Editing a Minibinder Against a Bacterial Nucleotidyltransferase Domain

A tryptophan on a target helix marks this site, with a leucine beside it, arginines nearby and a group of aspartates on neighbouring strands and loops. The target is a bacterial nucleotidyltransferase domain-containing protein, and the binder has 65 residues. All structures and binding outcomes here are computational estimates, and none has been measured.

Target sequence: MRSSCARTRRRYHRPSGCYTDAVSSSQLIEIPAVDRLVAELARHPEVVRVWLFGSRARGDHRARSDIDLAVEAPGASRRAWLDLCRLVEEAATLLRIDLVLIEDAPSALAQQIRREGRVLYER

Starting binder: MSDAEVEFHLKRLQRIFARLRRDAAAAGSGRDREKVGYRTAEANPQLDYLKDEYPEIFKRYFPNA

Predicted starting complex, target first:
């Protein structure tokens, strides 16, 4: 993993979050429907992080390349995960969006996402 | 989940597996094959959950699984 050093560069912290506000952060990508999807995923309390990974995170994508997203949602039930997958189907884009739960990902993929991925949201 | 919600997800998973079959057939690189692999690994736990929780509806959509 990019350790606490890498996480501090990608994590955001609201100054007053210890009392009334949850600490969260998000970063936009250039595709409005995907930015809206990330915002909607972030509304679910089980979601603690969202990455962009794959060709778009590496920068070797084409305009029509898939959107590869990974979600960290520890403790999410299977039902909760299905609810998140439904959000992908409802996104207003012709681009294919692939959503990966990092807890279900093969270990090598999970390591690759943590290494190569661009954090779009972090709670 | 309602029956309609379960059927929505089973139809979604049918589309995913149909796409995975096409992507596997068209895979030209190790990266392409890796993507098919992780997409399969992501889909299987969802399918297993629906099979276990809603076996009668599941069988209508995946009769040989």
């Amino acid at each position: 993993m990019r350790s606490s050093c890498a996480r501090t560069r990608r994590r955001y912290h609201r100054p007053s979050g210890c009392y009334t506000d949850a600490v969260s952060s998000s970063q936009l990508i250039e595709i409005p429907a995907v930015d809206r999807l990330v915002a909607e995923l972030a509304r679910h309390p089980e979601v603690v992080r969202v990455w962009l990974f794959g060709s778009r995170a590496r920068g070797d994508h084409r305009a029509r390349s898939d959107i590869d997203l990974a979600v960290e949602a520890p403790g999410a039930s299977r039902r909760a995960w299905l609810d998140l997958c439904r959000l992908v189907e409802e996104a207003a884009t012709l681009l294919r969006i692939d959503l990966v739960l990092i807890e279900d990902a093969p270990s090598a993929l999970a390591q690759q996402i943590r290494r190569e991925g661009r954090v779009l949201y972090e709670r | 989940m309602s029956d309609a919600e379960v059927e929505f997800h089973l139809k979604r998973l049918q589309r995913i597996f149909a796409r995975l079959r096409r992507d596997a057939a068209a895979a030209g690189s190790g990266r392409d094959r890796e993507k098919v692999g992780y997409r399969t690994a992501e889909a299987n736990p969802q399918l297993d959950y629906l099979k276990d929780e809603y076996p009668e509806i599941f069988k209508r959509y995946f009769p040989n699984a």

The binder's first helix lies along target L82, R86 and E89, while its second runs from target D66 and D68 to W81 and L82. Each variant is compared with the parent, the best design up to that point. Edits always name binder residues.

Which binds the target more strongly, the A41Y variant or the parent?

Prediction: The parent, by a wide margin. Binder A41, in the second helix, rests against target P106. With tyrosine there, the complex cannot be modelled reliably, so its contacts are unknown. The large ring probably does not fit where a methyl group does.

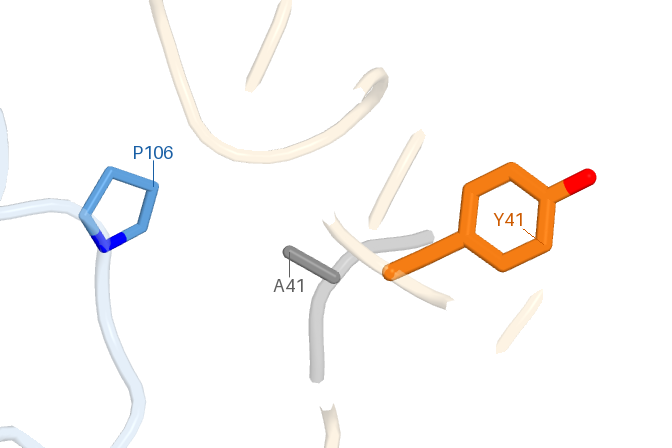
A41Y beside target P106, with the old side chain in gray, the new one in orange and target residues in blue. Only one of the repeated predictions is pictured each time, with dashes for its possible hydrogen bonds; the description keeps to bonds found in a majority of the models.

Does the E5D variant lose affinity for the target?

Prediction: No, it gains affinity. In the first helix, binder E5 forms a salt bridge with target R79, whereas the shorter D5 pairs with R86. That pairing may suit the helix better, even though binder R12 leaves target C85. E5D is carried forward.

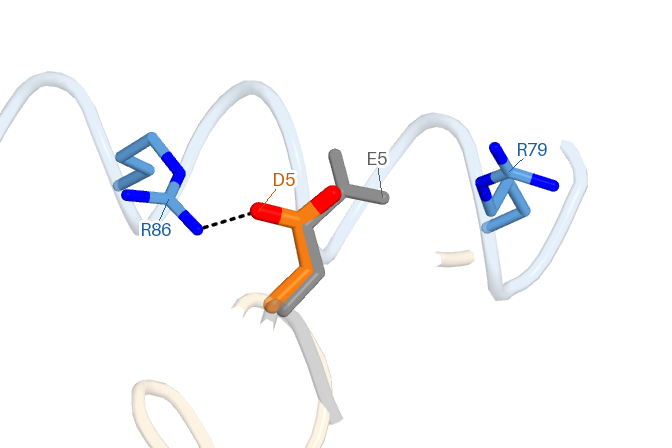
E5D with target R79 and R86.

Does E42K make the binder less effective at binding?

Prediction: Yes, far less effective. Binder E42, in the second helix, hydrogen-bonds to target W81 and the L101 backbone and lies against W81 and V100. Lysine turns instead to target L99 and a salt bridge with D98. A long, positive side chain seems poorly suited here despite finding an acidic partner.

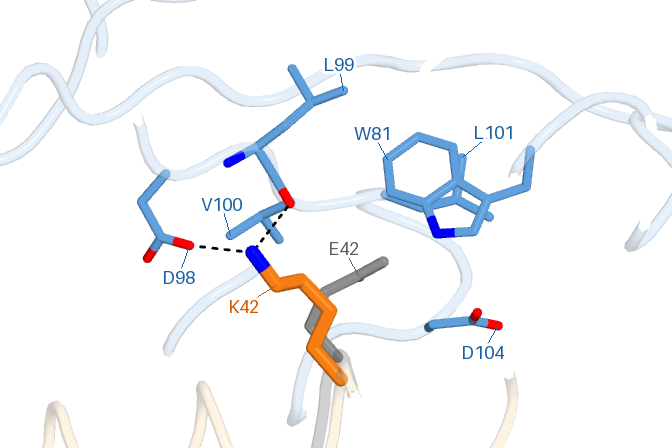
E42K with target W81, D98, L99, V100 and L101.

What does H9M do to affinity?

Prediction: Affinity decreases sharply. Binder H9, in the first helix, sits against target L82 and R86. Methionine keeps L82 but trades R86 for C85, and the binder shifts, giving up contacts with target R79, E89 and D66. Histidine's shape or polarity may help hold the helix in place.

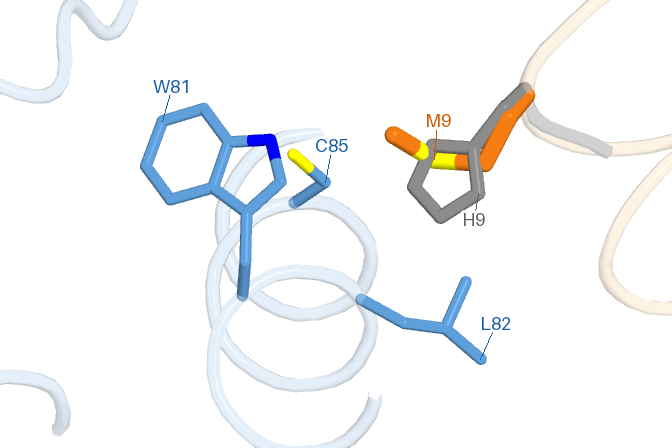
H9M with target W81, L82 and C85, the old binder laid onto the new pose.

Is the E34I variant at least as good as the parent?

Prediction: No, it falls short. Binder E34, in the second helix, only grazes target Q112, and isoleucine finds no lasting partner. The binder moves and its Y38 leaves target V100, so the cost may be indirect.

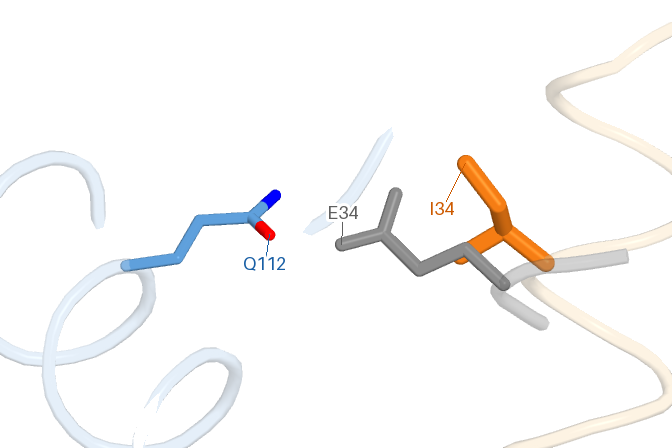
E34I with target Q112.

Between Q46I and the parent, which binds more strongly?

Prediction: The parent is much stronger. Binder Q46, in the second helix, lies against target W81 and L82, while isoleucine meets L82 and C85. Binder E42 also loses its hydrogen bond to W81, and L50 leaves L82. A rigid, branched side chain may unsettle this patch.

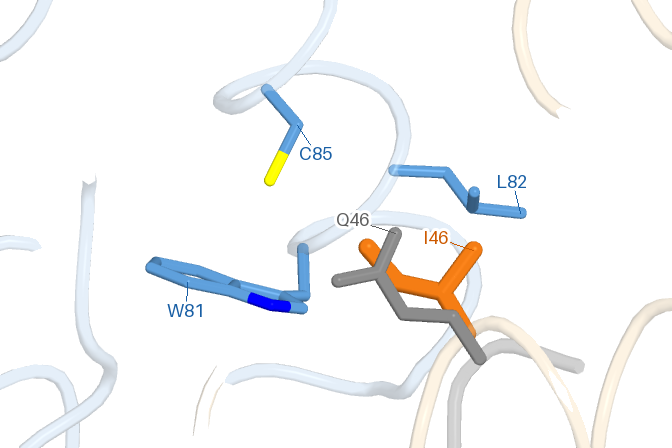
Q46I with target W81, L82 and C85.

Does K35H cost the binder affinity?

Prediction: No, affinity is preserved. Binder K35, in the second helix, forms salt bridges with target D66 and D68; histidine merely brushes F53 and L109. Those bridges appear dispensable, or are offset by new contacts such as binder R39 against target V100. The parent stays.

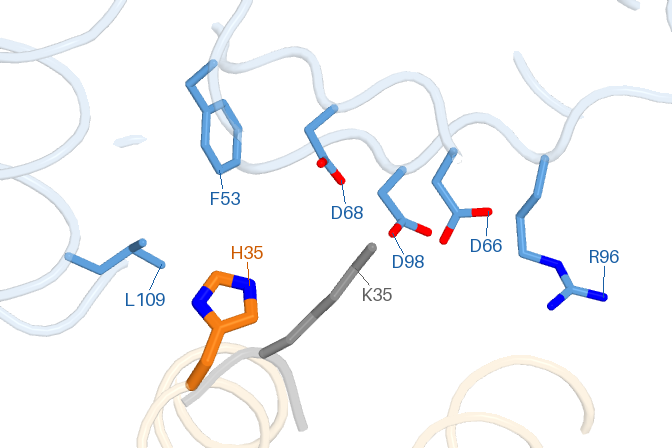
K35H with target F53, D66, D68 and L109.

Is the binder less effective with M1T?

Prediction: Yes, much less. Binder M1, at the N-terminus, lies against target R79 and L82, but threonine scarcely reaches R79. Methionine's long, nonpolar side chain probably helps cover this end of the site, though contacts with target F53 and W81 are also lost farther away.

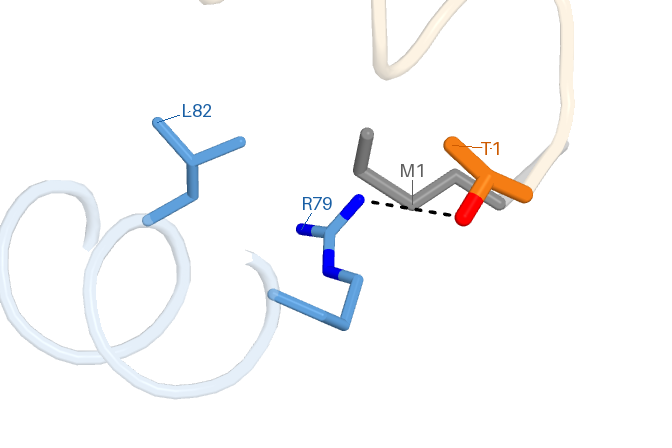
M1T with target R79 and L82.

How does Q46F affect affinity?

Prediction: Affinity drops steeply. Phenylalanine replaces the binder glutamine lying against target W81 and L82, and no dependable binding arrangement emerges. Together with Q46I, this suggests that the spot prefers a flexible, polar side chain to a bulky, nonpolar one.

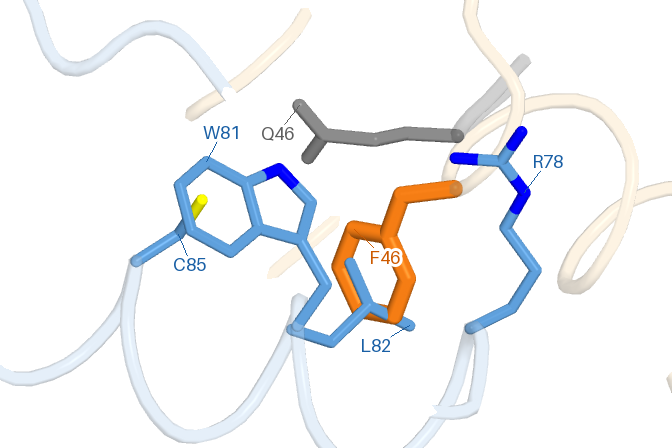
Q46F with target R78, W81, L82 and C85, the variant laid onto the earlier design's pose.

Does the E42S variant meet the standard of the parent?

Prediction: Yes, it matches it. Serine gives up glutamate's hydrogen bonds to target W81 and L101 and only skims L99 and V100. Meanwhile binder R39 gains salt bridges with target D66 and D68, perhaps compensating. Glutamate is thus not essential, and lysine's penalty probably reflects its own length or charge. The parent keeps E42.

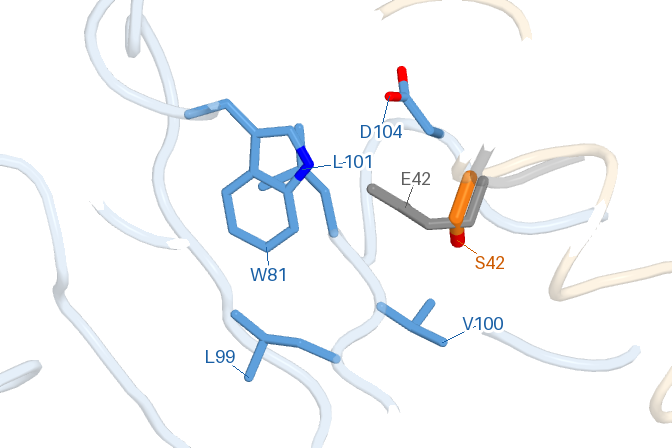
E42S with target W81, L99, V100 and L101.

Which is the stronger binder, Y49F or the parent?

Prediction: Neither; they look equivalent. In the second helix, both rings lie against target R78 and L82, so the hydroxyl of binder Y49 seems to add little. The edit is not kept.

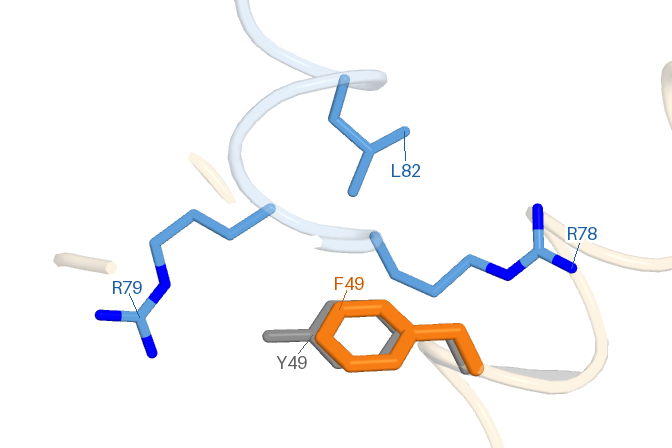
Y49F with target R78, R79 and L82.

Does the H9F variant give up affinity?

Prediction: Yes, a great deal is lost. Phenylalanine meets target L82 and R86 just as histidine does, so its own contacts do not explain the result. Elsewhere, binder Q46 leaves target W81 and E42 loses its hydrogen bond to it. As with methionine, a more hydrophobic residue is no substitute for H9.

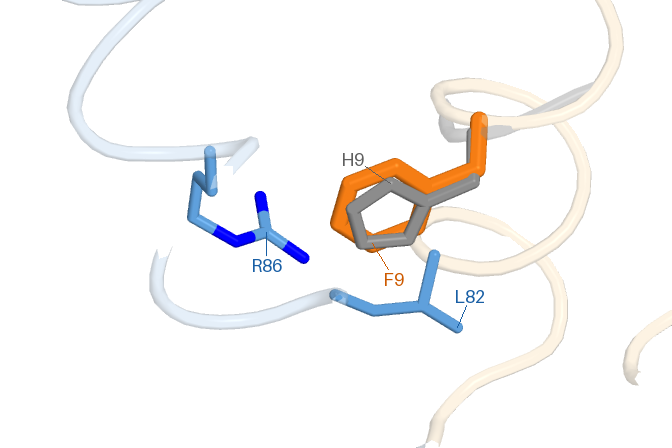
H9F with target L82 and R86.

Does Y38W make binding less effective?

Prediction: No, it is equally effective. Binder Y38, in the second helix, nestles among target F53, V100, P106 and L109 and hydrogen-bonds to D68. Tryptophan retains only P106 and L109, which may be enough for a large aromatic ring. The parent keeps tyrosine.

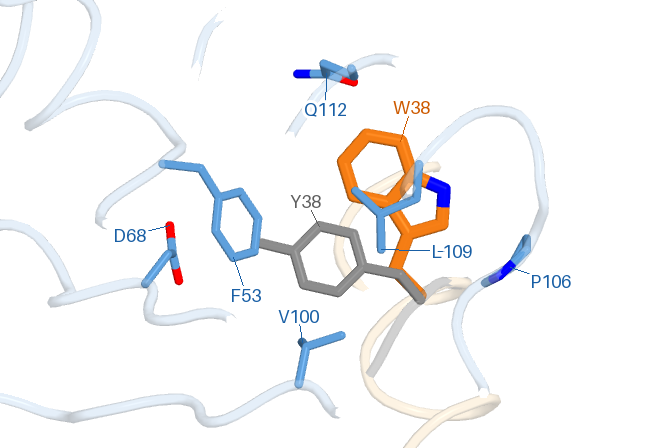
Y38W with target F53, D68, V100, P106 and L109.

What is the effect of R39H on affinity?

Prediction: Affinity decreases greatly. Binder R39, in the second helix, forms a salt bridge with target D98 despite lying near the positive R96. Histidine still touches D98, but the bridge is gone. Being shorter and mostly neutral, it probably cannot serve this acidic patch.

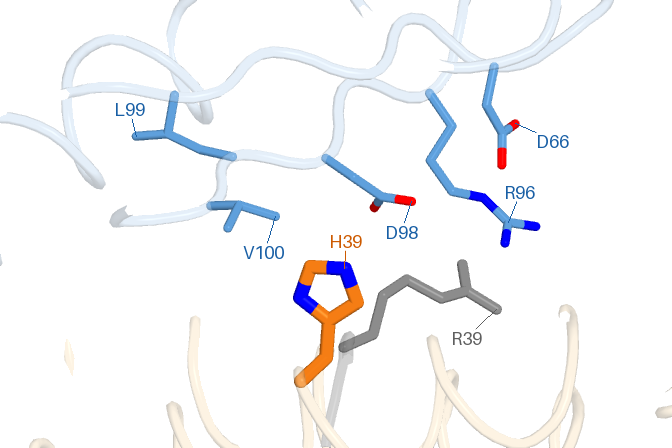
R39H with target D66, R96 and D98.

Does the R39E variant at least equal the parent?

Prediction: No, it falls short. Glutamate replaces the salt bridge to target D98 with a negative charge close to both D66 and D98, again suggesting that this position needs a positive residue. The contacts do not explain why it costs less than histidine.

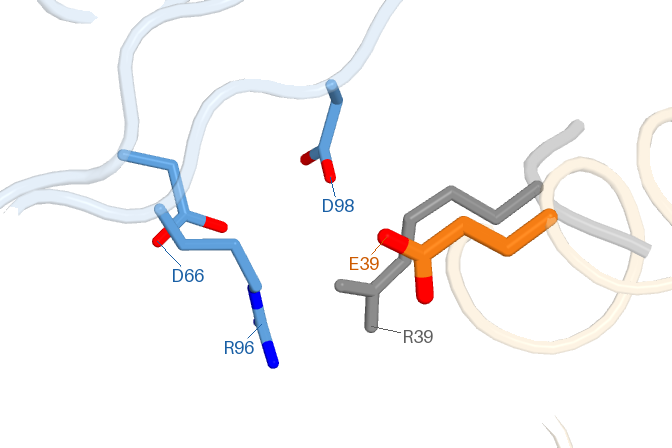
R39E with target D66, R96 and D98.

How does D23T rank against the parent?

Prediction: The parent binds more strongly. Binder D23, in the first helix, forms a salt bridge with target R96, while threonine makes no persistent contact. The acid probably helps offset the positive binder residues near R96.

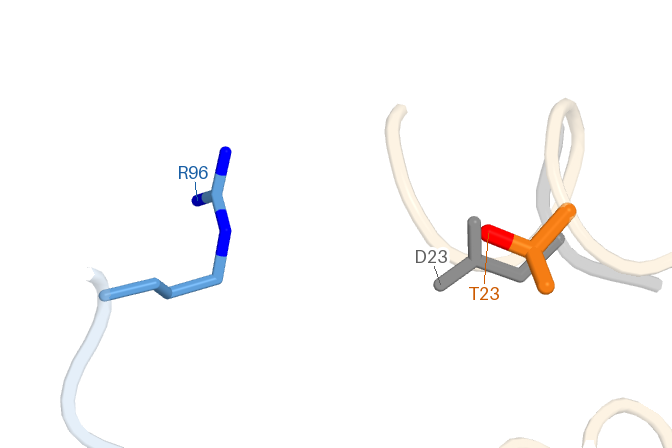
D23T with target R96.

Does the P45R variant lose affinity?

Prediction: No, it gains affinity. Binder P45, in the second helix, hardly reaches target R78 and D104. Arginine lies along D104, forming a salt bridge with its side chain and a hydrogen bond to its backbone. These apparently outweigh the nearby positive R78 and lost contacts with target F53 and W81; removing proline may also steady the helix. P45R joins E5D in the parent.

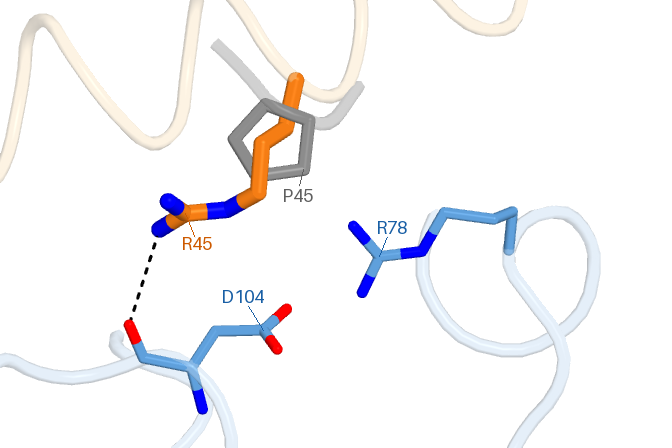
P45R with target R78 and D104.

Is the binder less effective with Y54T?

Prediction: No, it is just as effective. Binder position 54 lies in a loop, and neither residue stays in contact with the target. Binder R45 sits less closely against target D104, at no evident cost. The parent is unchanged.

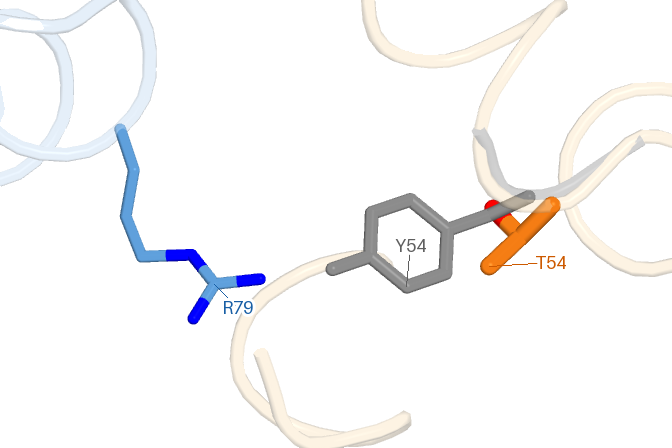
Y54T with target R79.

What does E34I do to affinity now that the parent carries R45?

Prediction: It has no discernible effect. Binder E34 has no stable partner here, whereas isoleucine reaches target L109. The binder shifts, bringing its Y38 to target L101 and D104 and moving E42 off W81, so gains and losses may cancel. The edit's effect seems to depend on the parent, and it is not kept.

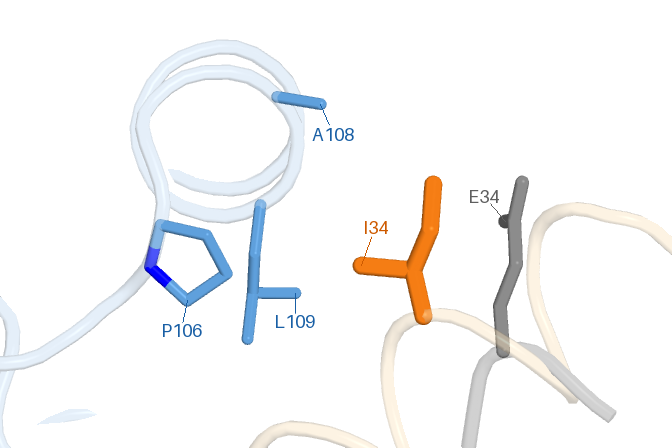
E34I with target P106, A108 and L109.

The best design overall carries E5D and P45R. It is predicted to bind better than the starting binder, and its interface is modelled with confidence.

Final binder: MSDADVEFHLKRLQRIFARLRRDAAAAGSGRDREKVGYRTAEANRQLDYLKDEYPEIFKRYFPNA

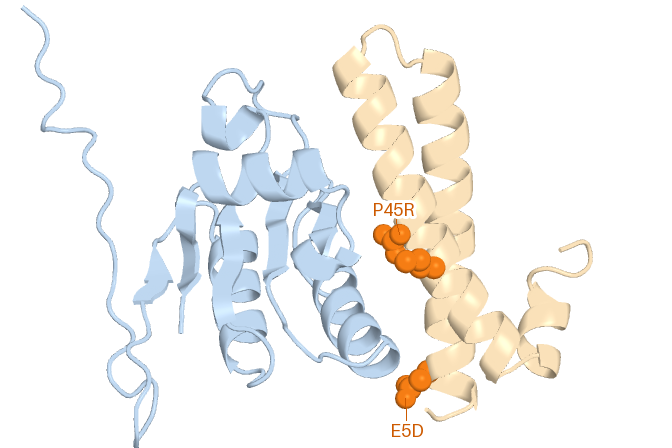
The final complex, with the target in pale blue, the binder in pale orange and the side chains that differ from the start as orange spheres.

What does this target want from a binder?

The predictions favor well-placed charges: aspartate at binder position 5 for target R86, an acid at 23 for R96, arginine at 39 for the patch around D98, and arginine at 45 for D104. Along the target helix bearing W81 and L82, they favor methionine at binder position 1, histidine at 9 and glutamine at 46, with a small residue at 41 facing target P106.

There is more freedom elsewhere. Binder position 38 accepts tyrosine or tryptophan against target P106 and L109, and 49 accepts tyrosine or phenylalanine against R78 and L82. Histidine at 35, serine at 42 and threonine at 54 are tolerated.

The predictions argue against a large ring at 41, hydrophobic replacements at 9 or 46, lysine at 42, shortening M1, and removing the charge at 23 or 39. None of the added hydrophobic bulk improves predicted binding; both gains come with a new salt bridge.